# Mutations in a minibinder designed against ubiquitinyl hydrolase 1

Target, ubiquitinyl hydrolase 1: MCIRKVFDSSVRYAENLQQLNNGKKIPPSGWKCEKCELTTNLWLNLTDGSILCGRRFFDGSGGNNHAVEHFQEVKYPLAVKLGTITATSGDVYSYVEDDMVEDPYLAKHLAHFGINVAALEK

Starting binder: DSLSEVVEIFKEALEDNGLSYKAERDGNVAVIRFIYKGTNRLFALEYFKKSRSIMIDLFNLDNGGYDTGDEKDKKDRKKILKIMKKYLASR

The predicted pose of the binder on its target:
Amino acid sequence: MCIRKVFDSSVRYAENLQQLNNGKKIPPSGWKCEKCELTTNLWLNLTDGSILCGRRFFDGSGGNNHAVEHFQEVKYPLAVKLGTITATSGDVYSYVEDDMVEDPYLAKHLAHFGINVAALEK
Amino acid sequence: DSLSEVVEIFKEALEDNGLSYKAERDGNVAVIRFIYKGTNRLFALEYFKKSRSIMIDLFNLDNGGYDTGDEKDKKDRKKILKIMKKYLASR
């Protein structure tokens, strides 16, 4: 989860976000990193629907860097943290800004992957 | 700084619940290790400068550092996160 967010009025890349027509649908739970066995600390890329683990921290904890490595290869800028999606919000990260951002179109972007945020209670 | 403030809130929450912990920090990342109902846990707190936000993750260290996915693990995560949300809201 993310706390103490302060966002500017607009988020670059969100209004005109490219989303691929690759038929990918994301289930409501049971996610796993596509490149390792991690089932937590997972990022859904809003362009291609990849589910990949987050960064490794200084003490060896965290993820296996698969999401950031994927960005370095394909340059798709926005990802949402799986498990943080509610009817009204989600923790979105921009690799270009290297910071948390607000995606005012998140519900539309998630619907592309078959995620119905209105069915999420609370 | 904002990260230190949140780390101190988390320490207070753990202490008030009778939980021992070890905290470490490097730059914009802090980690707090503790045991909850027999399971080794880690909070990771990452500070982001422009949004002034802190991302908080909770890990299960007893299975290679990651959650087992069983019902006890899910229930315990929910309880731990509820405690921290209460303490954050009180500040």

All structures and binding outcomes below were computed, and none was measured.

## Strand and loop contacts

The first design introduced Phe48Ile/Leu88Tyr into the starting binder. Phe48, on strand 3, had packed against target Tyr93, Asp99 and Met100, and Leu88, on helix 2, against target Ile3. With both mutations, affinity was predicted to fall sharply, leaving the starting binder as the running best. No reliable complex emerged. Isoleucine may have underfilled the ring's site, or tyrosine crowded target Ile3, but the effects were not separated.

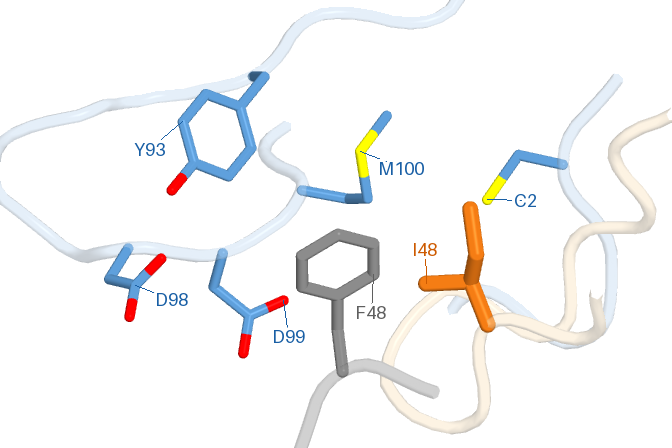
Phe48Ile overlaid on the earlier pose near target Tyr93, Asp99 and Met100, with the old side chain gray, the new one orange and target residues blue. Only one of the repeated predictions is pictured each time, with dashes for its possible hydrogen bonds; the text goes by what most predictions agree on, which may be fewer bonds.

Tyr66Asp replaced a binder loop residue that had rested on target Leu38. The main finding was a greatly weakened predicted interaction. The binder could not be placed with confidence, possibly because the mutation brought a negative charge near target Glu37.

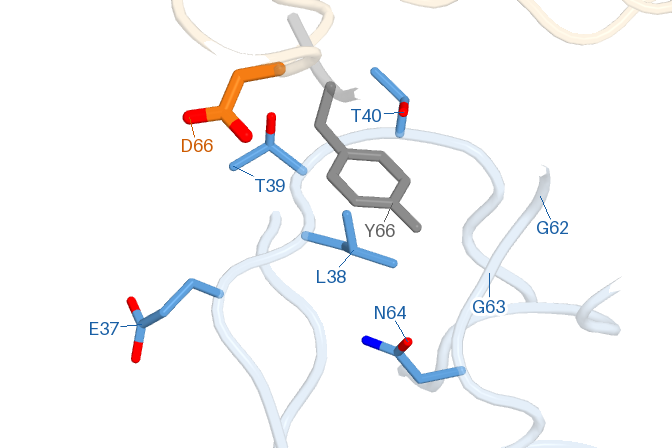
Tyr66Asp beside target Glu37, Leu38, Thr39 and Thr40.

Arg52His altered a strand 4 residue that had only grazed target Ile3, Arg4 and Val6. No appreciable effect on affinity was expected, and the mutation was not kept. Histidine still brushed target Ile3 and Arg4, suggesting that one marginal contact had replaced another.

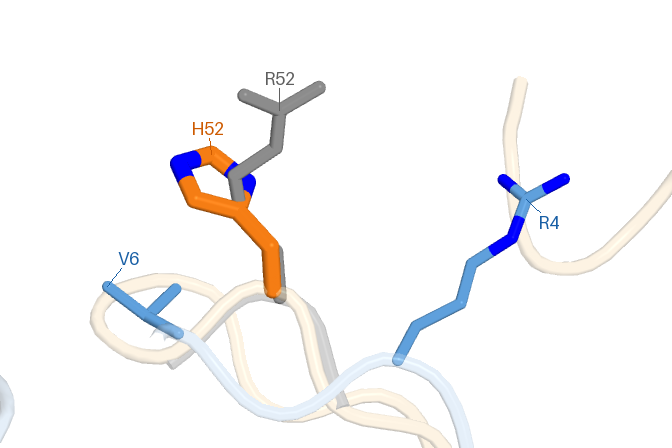
Arg52His beside target Arg4 and Val6.

## The target's N-terminal strand and aromatic loop

Val31Ala/Ile54Lys/Lys85Gly changed three separate elements of the binder. Val31, on strand 2, had contacted target Phe58 and Asp59; Ile54, on strand 4, had packed against target Ile3 and hydrogen-bonded to its backbone; and Lys85, on helix 2, had touched target Met1. The mutant was expected to bind far less avidly than the running best. It yielded no dependable pose. A charge beside hydrophobic target Ile3, reduced packing from alanine and a helix loosened by glycine were all plausible causes.

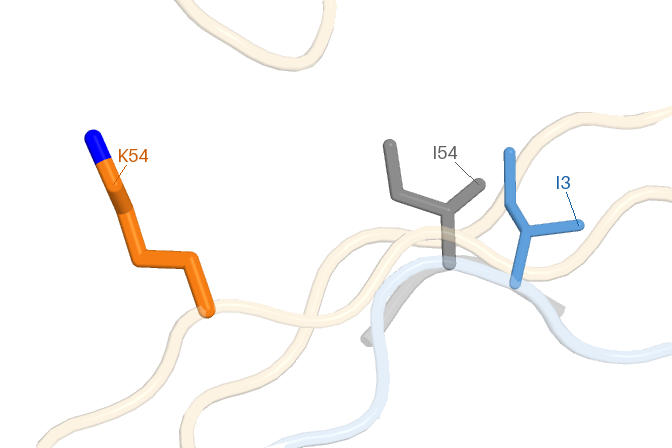
Ile54Lys overlaid on the earlier pose beside target Ile3.

Glu5Phe replaced a helix 1 glutamate that had formed a salt bridge with target Arg4. This design was computed to bind much more loosely than the running best. Its position on the target was uncertain, perhaps because phenylalanine could not supply the charge pairing.

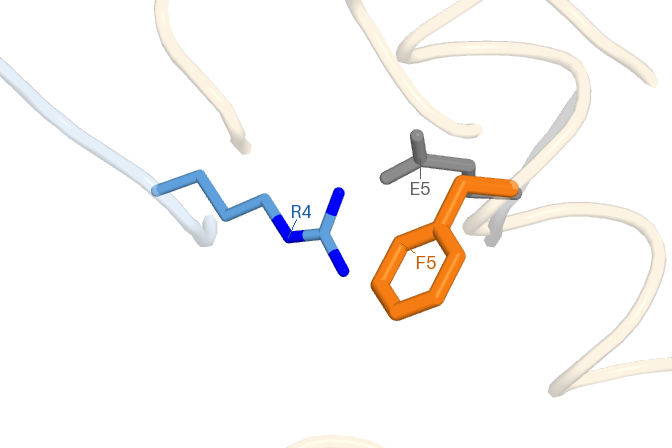
Glu5Phe overlaid on the earlier pose beside target Arg4.

Val29Phe/Val31Lys/Lys85Asp came next. On strand 2, Val29 had lain against target Phe57 and Phe58, and Val31 against target Phe58 and Asp59, while Lys85 had met target Met1. When the binder carried all three mutations, predicted affinity dropped steeply. No credible complex was obtained. The compact valines, which favor strands, may have fitted beneath the target's rings better than longer side chains, although Lys85Asp could also have been responsible.

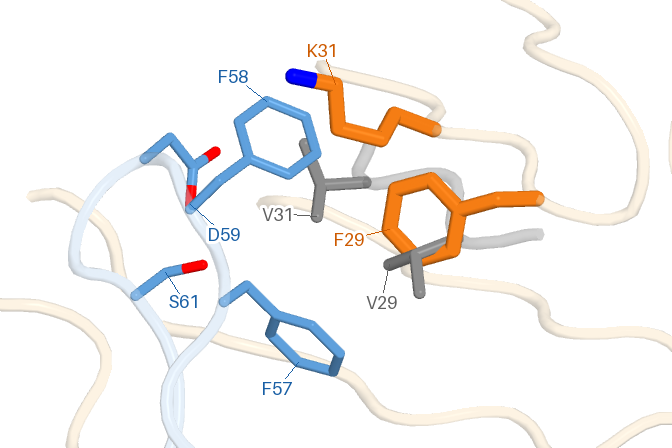
Val29Phe/Val31Lys beside target Phe57, Phe58, Asp59 and Ser61.

Lys85Phe changed the helix 2 contact with target Met1 on its own. Its chief consequence was a far weaker modelled interaction. With no trustworthy pose, the cause remained unclear, though a rigid ring may have fitted poorly where a flexible lysine had lain.

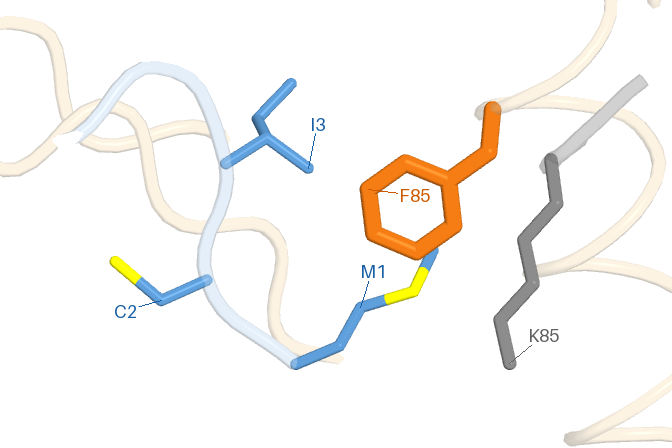
Lys85Phe overlaid on the earlier pose near target Met1, Cys2 and Ile3.

Val29Pro/Glu46Leu/Met55Val spanned binder strands 2, 3 and 4. Val29 had contacted target Phe57 and Phe58, Glu46 had skimmed target Phe57, and Met55 had reached target Trp43, Lys81 and Met100. The expected effect on affinity was severely detrimental, so the starting binder remained the running best. The complex could not be modelled reliably. Proline, which lacks a backbone amide hydrogen, may have disrupted the sheet, and valine may have lacked methionine's reach.

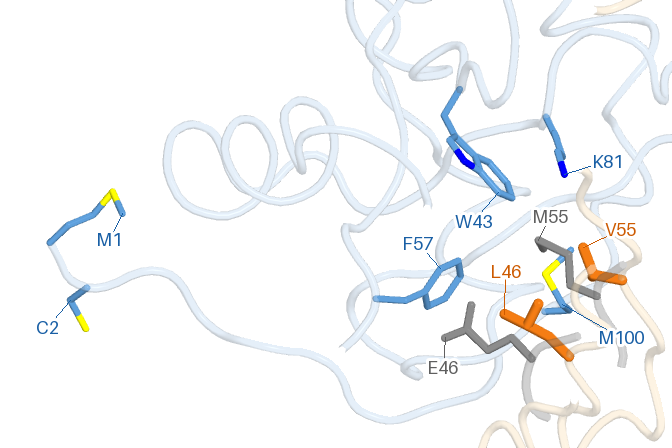
Glu46Leu/Met55Val near target Trp43, Phe57, Lys81 and Met100.

Glu24Met/Asp26Glu altered two strand 1 residues that had both touched target Phe58, with Glu24 also lying near the like charge of target Asp59. The mutant was predicted to bind more avidly and became the running best. Both new side chains packed against target Phe58. Methionine may have relieved repulsion while offering the ring a nonpolar surface, but the longer glutamate at position 26 could also have contributed.

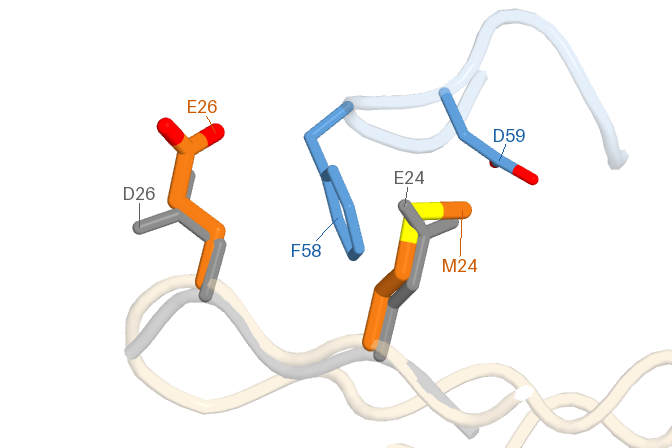
Glu24Met/Asp26Glu beside target Phe58 and Asp59.

## Binder strand 4 and the surrounding sheet

Ile56Met changed a strand 4 residue that had paired with the backbone of target Met1 and packed against target Met1 and Ile3. The binder was computed to be tighter than the running best and replaced it. Methionine preserved those contacts. Elsewhere, binder Phe10 gained packing on target Ile3, binder Arg52 settled against target Val6, and binder Ser51 recovered a backbone hydrogen bond to that valine. The flexible, unbranched side chain may have let the binder seat more closely along the target strand.

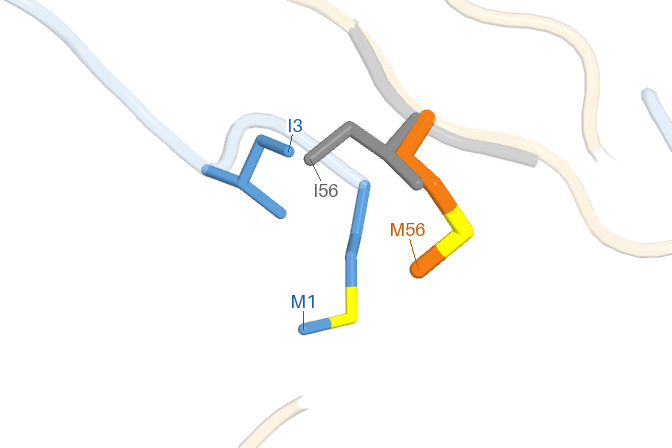
Ile56Met beside target Met1 and Ile3.

Met56Phe/Asp57His/Leu88Glu replaced that methionine, the adjacent aspartate that had formed a salt bridge with target Lys81, and the leucine that had covered target Ile3. With these mutations, affinity was predicted to fall. Phe56 still touched target Met1 and made a backbone hydrogen bond to target Lys81, but lost the backbone pairing with Met1 and the packing on Ile3. His57 hydrogen-bonded to target Asn41 and Lys81, while Glu88 made no stable contact. Binder Ser51, Ile54 and Met55 also lost contacts. The new hydrogen bonds apparently did not offset the lost salt bridge and poorer fit along the target strand.

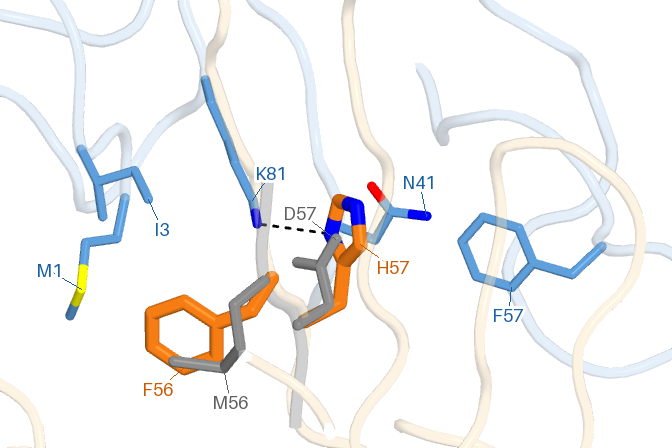
Met56Phe/Asp57His near target Met1, Ile3, Asn41, Phe57 and Lys81.

Arg25Lys/Leu45Met/Asp67Asn combined conservative substitutions. In the sheet, Arg25 had brushed target Phe58 and Leu45 target Ile3, while loop residue Asp67 had packed against target Thr39 and formed a backbone hydrogen bond with it. The key result was a much weaker predicted interaction. Lys25 stayed marginal, Met45 had no steady contact, and Asn67 only grazed target Thr39 and Thr40. Despite some new packing elsewhere, binder Phe10 left target Ile3, and binder Ser51 lost its backbone bonds to target Val6 and Phe7. Losses in both regions probably mattered, although no single mutation could be blamed.

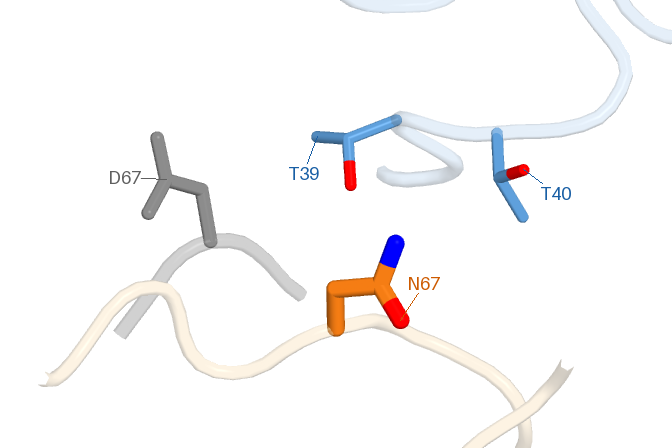
Asp67Asn beside target Thr39 and Thr40, with the old binder overlaid on the new pose.

Phe48Ala/Ile54Leu changed the ring that had rested on target Tyr93, Asp99 and Met100 and the isoleucine that had paired with and packed against target Ile3 and Arg4. The computed effect on affinity was strongly detrimental. No convincing pose was found. As with the earlier isoleucine at position 48, loss of the ring was a plausible cause, but neither design had changed that position alone.

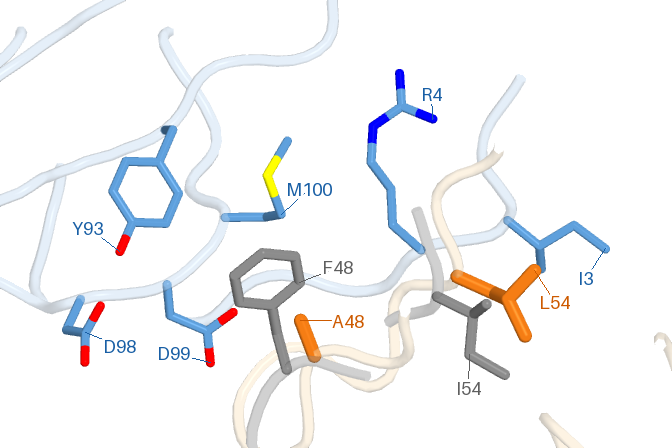
Phe48Ala/Ile54Leu near target Ile3, Arg4, Tyr93, Asp99 and Met100.

Met24Glu restored the original residue where methionine had contacted target Phe58, leaving binder Glu26 in place. The mutant was expected to bind far less avidly than the running best. It could not be positioned reliably, suggesting that a negative charge near target Asp59 was costly in this particular sequence background.

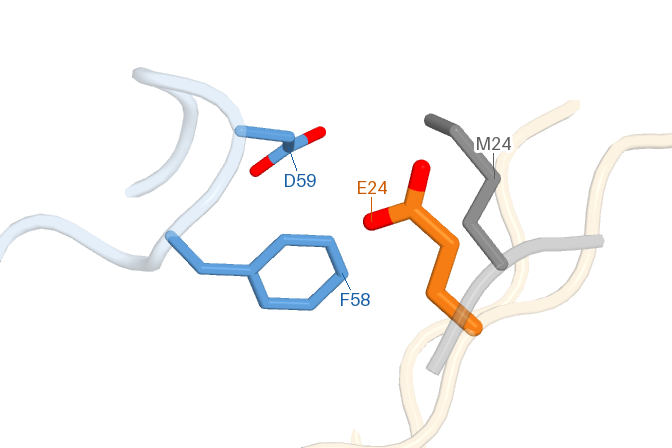
Met24Glu overlaid on the earlier pose beside target Phe58 and Asp59.

## The rim of the interface

Leu45Phe/Arg91Phe placed rings on strand 3 and at the binder's C-terminus, where the old residues had lightly touched target Ile3 and Arg4, respectively. The binder was predicted to be much looser than the running best. Phe91 packed against target Ile3, but Phe45 found no steady partner, and binder Ser51, Ser53 and Ile54 lost contacts with target Phe7, Lys5 and Arg4, respectively. The added bulk may have disturbed the alignment of the paired strands.

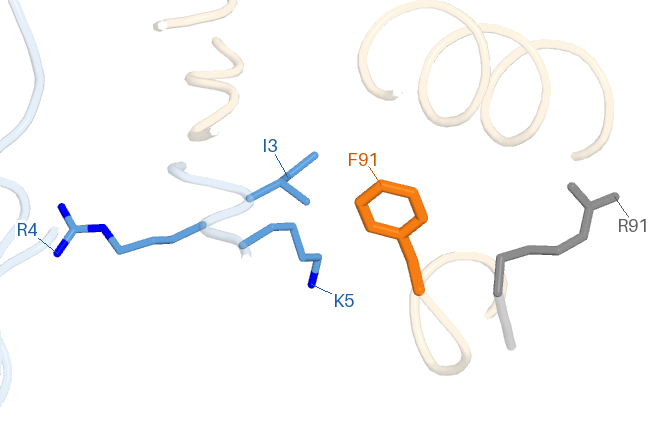
Arg91Phe beside target Ile3, Arg4 and Lys5.

Ser2Glu/Arg41Tyr/Tyr66Lys followed. Ser2, on helix 1, and Arg41, on strand 3, had made no stable target contact, while Tyr66 by then lay against target Glu37. With these mutations, predicted affinity rose, and the design became the running best. Glu2 and Tyr41 likewise lacked steady contacts, Lys66 packed against target Glu37, and binder Val6 gained packing on target Arg4. A positive charge near target Glu37 may have helped, consistent with the poor result for aspartate at position 66. However, no salt bridge appeared there, and indirect effects of the other mutations remained possible.

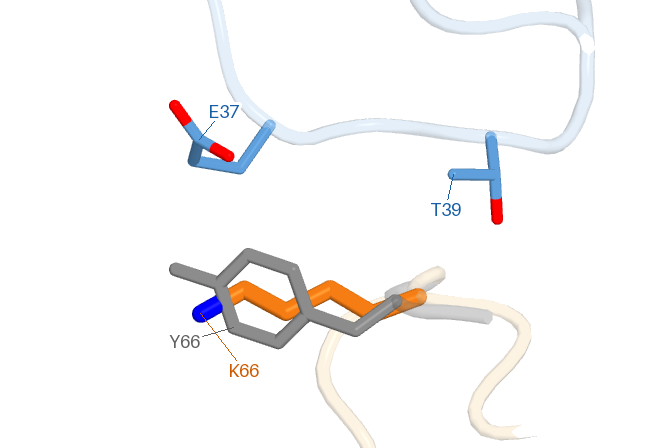
Tyr66Lys beside target Glu37 and Thr39.

Val6Leu/Gly65Ser enlarged the binder's helix 1 valine, which had touched target Arg4, and a loop glycine whose backbone had hydrogen-bonded to target Thr39. The principal finding was a weaker predicted interaction. Leu6 shifted to target Ile3, and Ser65 kept the glycine's bonds. Although some packing was gained, binder Ser51 and Asp67 lost backbone hydrogen bonds to target Val6 and Thr39, respectively. The larger side chains may have nudged both binder loops out of position.

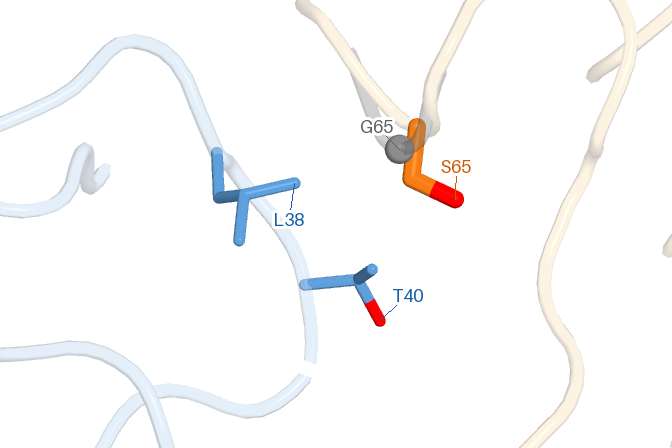
Gly65Ser near target Leu38 and Thr40.

Met24Glu was then repeated in the binder carrying Ser2Glu/Arg41Tyr/Tyr66Lys, again replacing the methionine on target Phe58. This mutant was expected to bind about as avidly as the running best, and methionine was retained. Glu24 packed against target Phe58 despite lying near target Asp59. The contacts did not explain the contrast with the earlier reversion, but the cost of this charge evidently depended on the rest of the binder.

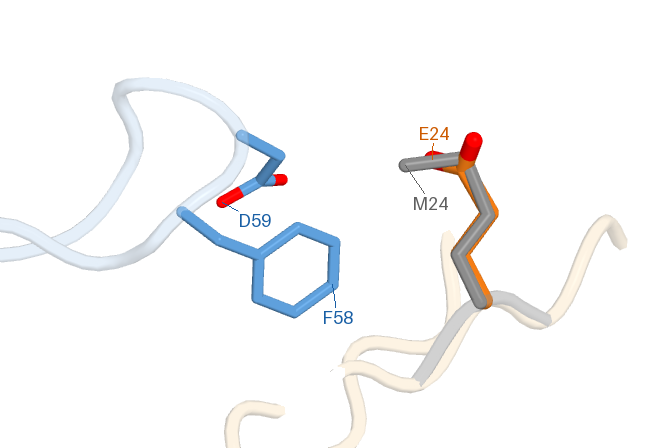
Met24Glu beside target Phe58 and Asp59.

## The interface as a whole

The best design overall carried Ser2Glu/Glu24Met/Asp26Glu/Arg41Tyr/Ile56Met/Tyr66Lys. Its interface was modelled with confidence, and it was predicted to bind far better than the starting binder.

Its sequence was: DELSEVVEIFKEALEDNGLSYKAMREGNVAVIRFIYKGTNYLFALEYFKKSRSIMMDLFNLDNGGKDTGDEKDKKDRKKILKIMKKYLASR

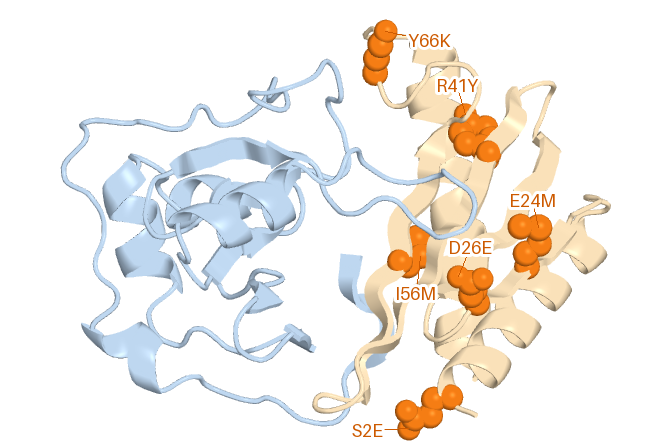
The whole final complex, with the target pale blue, the binder pale orange and side chains that differ from the start as orange spheres.

The predictions favored a binder that paired its backbone with the target's N-terminal segment through Ser51, Ile54 and Met56, and surrounded target Ile3 with nonpolar Phe10, Ile54, Met56 and Leu88. Flexible methionine at position 56 was the only gain obtained from a lone mutation. Designs that lost part of this pairing fared worse even when they added contacts elsewhere.

Around that core, the predictions favored an aromatic ring at binder position 48 against target Tyr93 and Met100, methionine at 55, aspartate at 57 opposite target Lys81, and compact valines at 29 and 31 against the target's Phe57–Phe58 loop. They also favored keeping binder Gly65 and Asp67 on target Thr39, with lysine at 66 beside target Glu37. These preferences came from combined mutations and were therefore less certain. Methionine was the safer choice at binder position 24, although glutamate was tolerated in one background.

The clearest changes to avoid, each predicted to be very costly alone in the starting binder, were aspartate at position 66 and phenylalanine in place of Glu5 or Lys85. The combined designs also argued against charges beside target Ile3, proline in strand 2, and added rings at binder positions 45 and 91.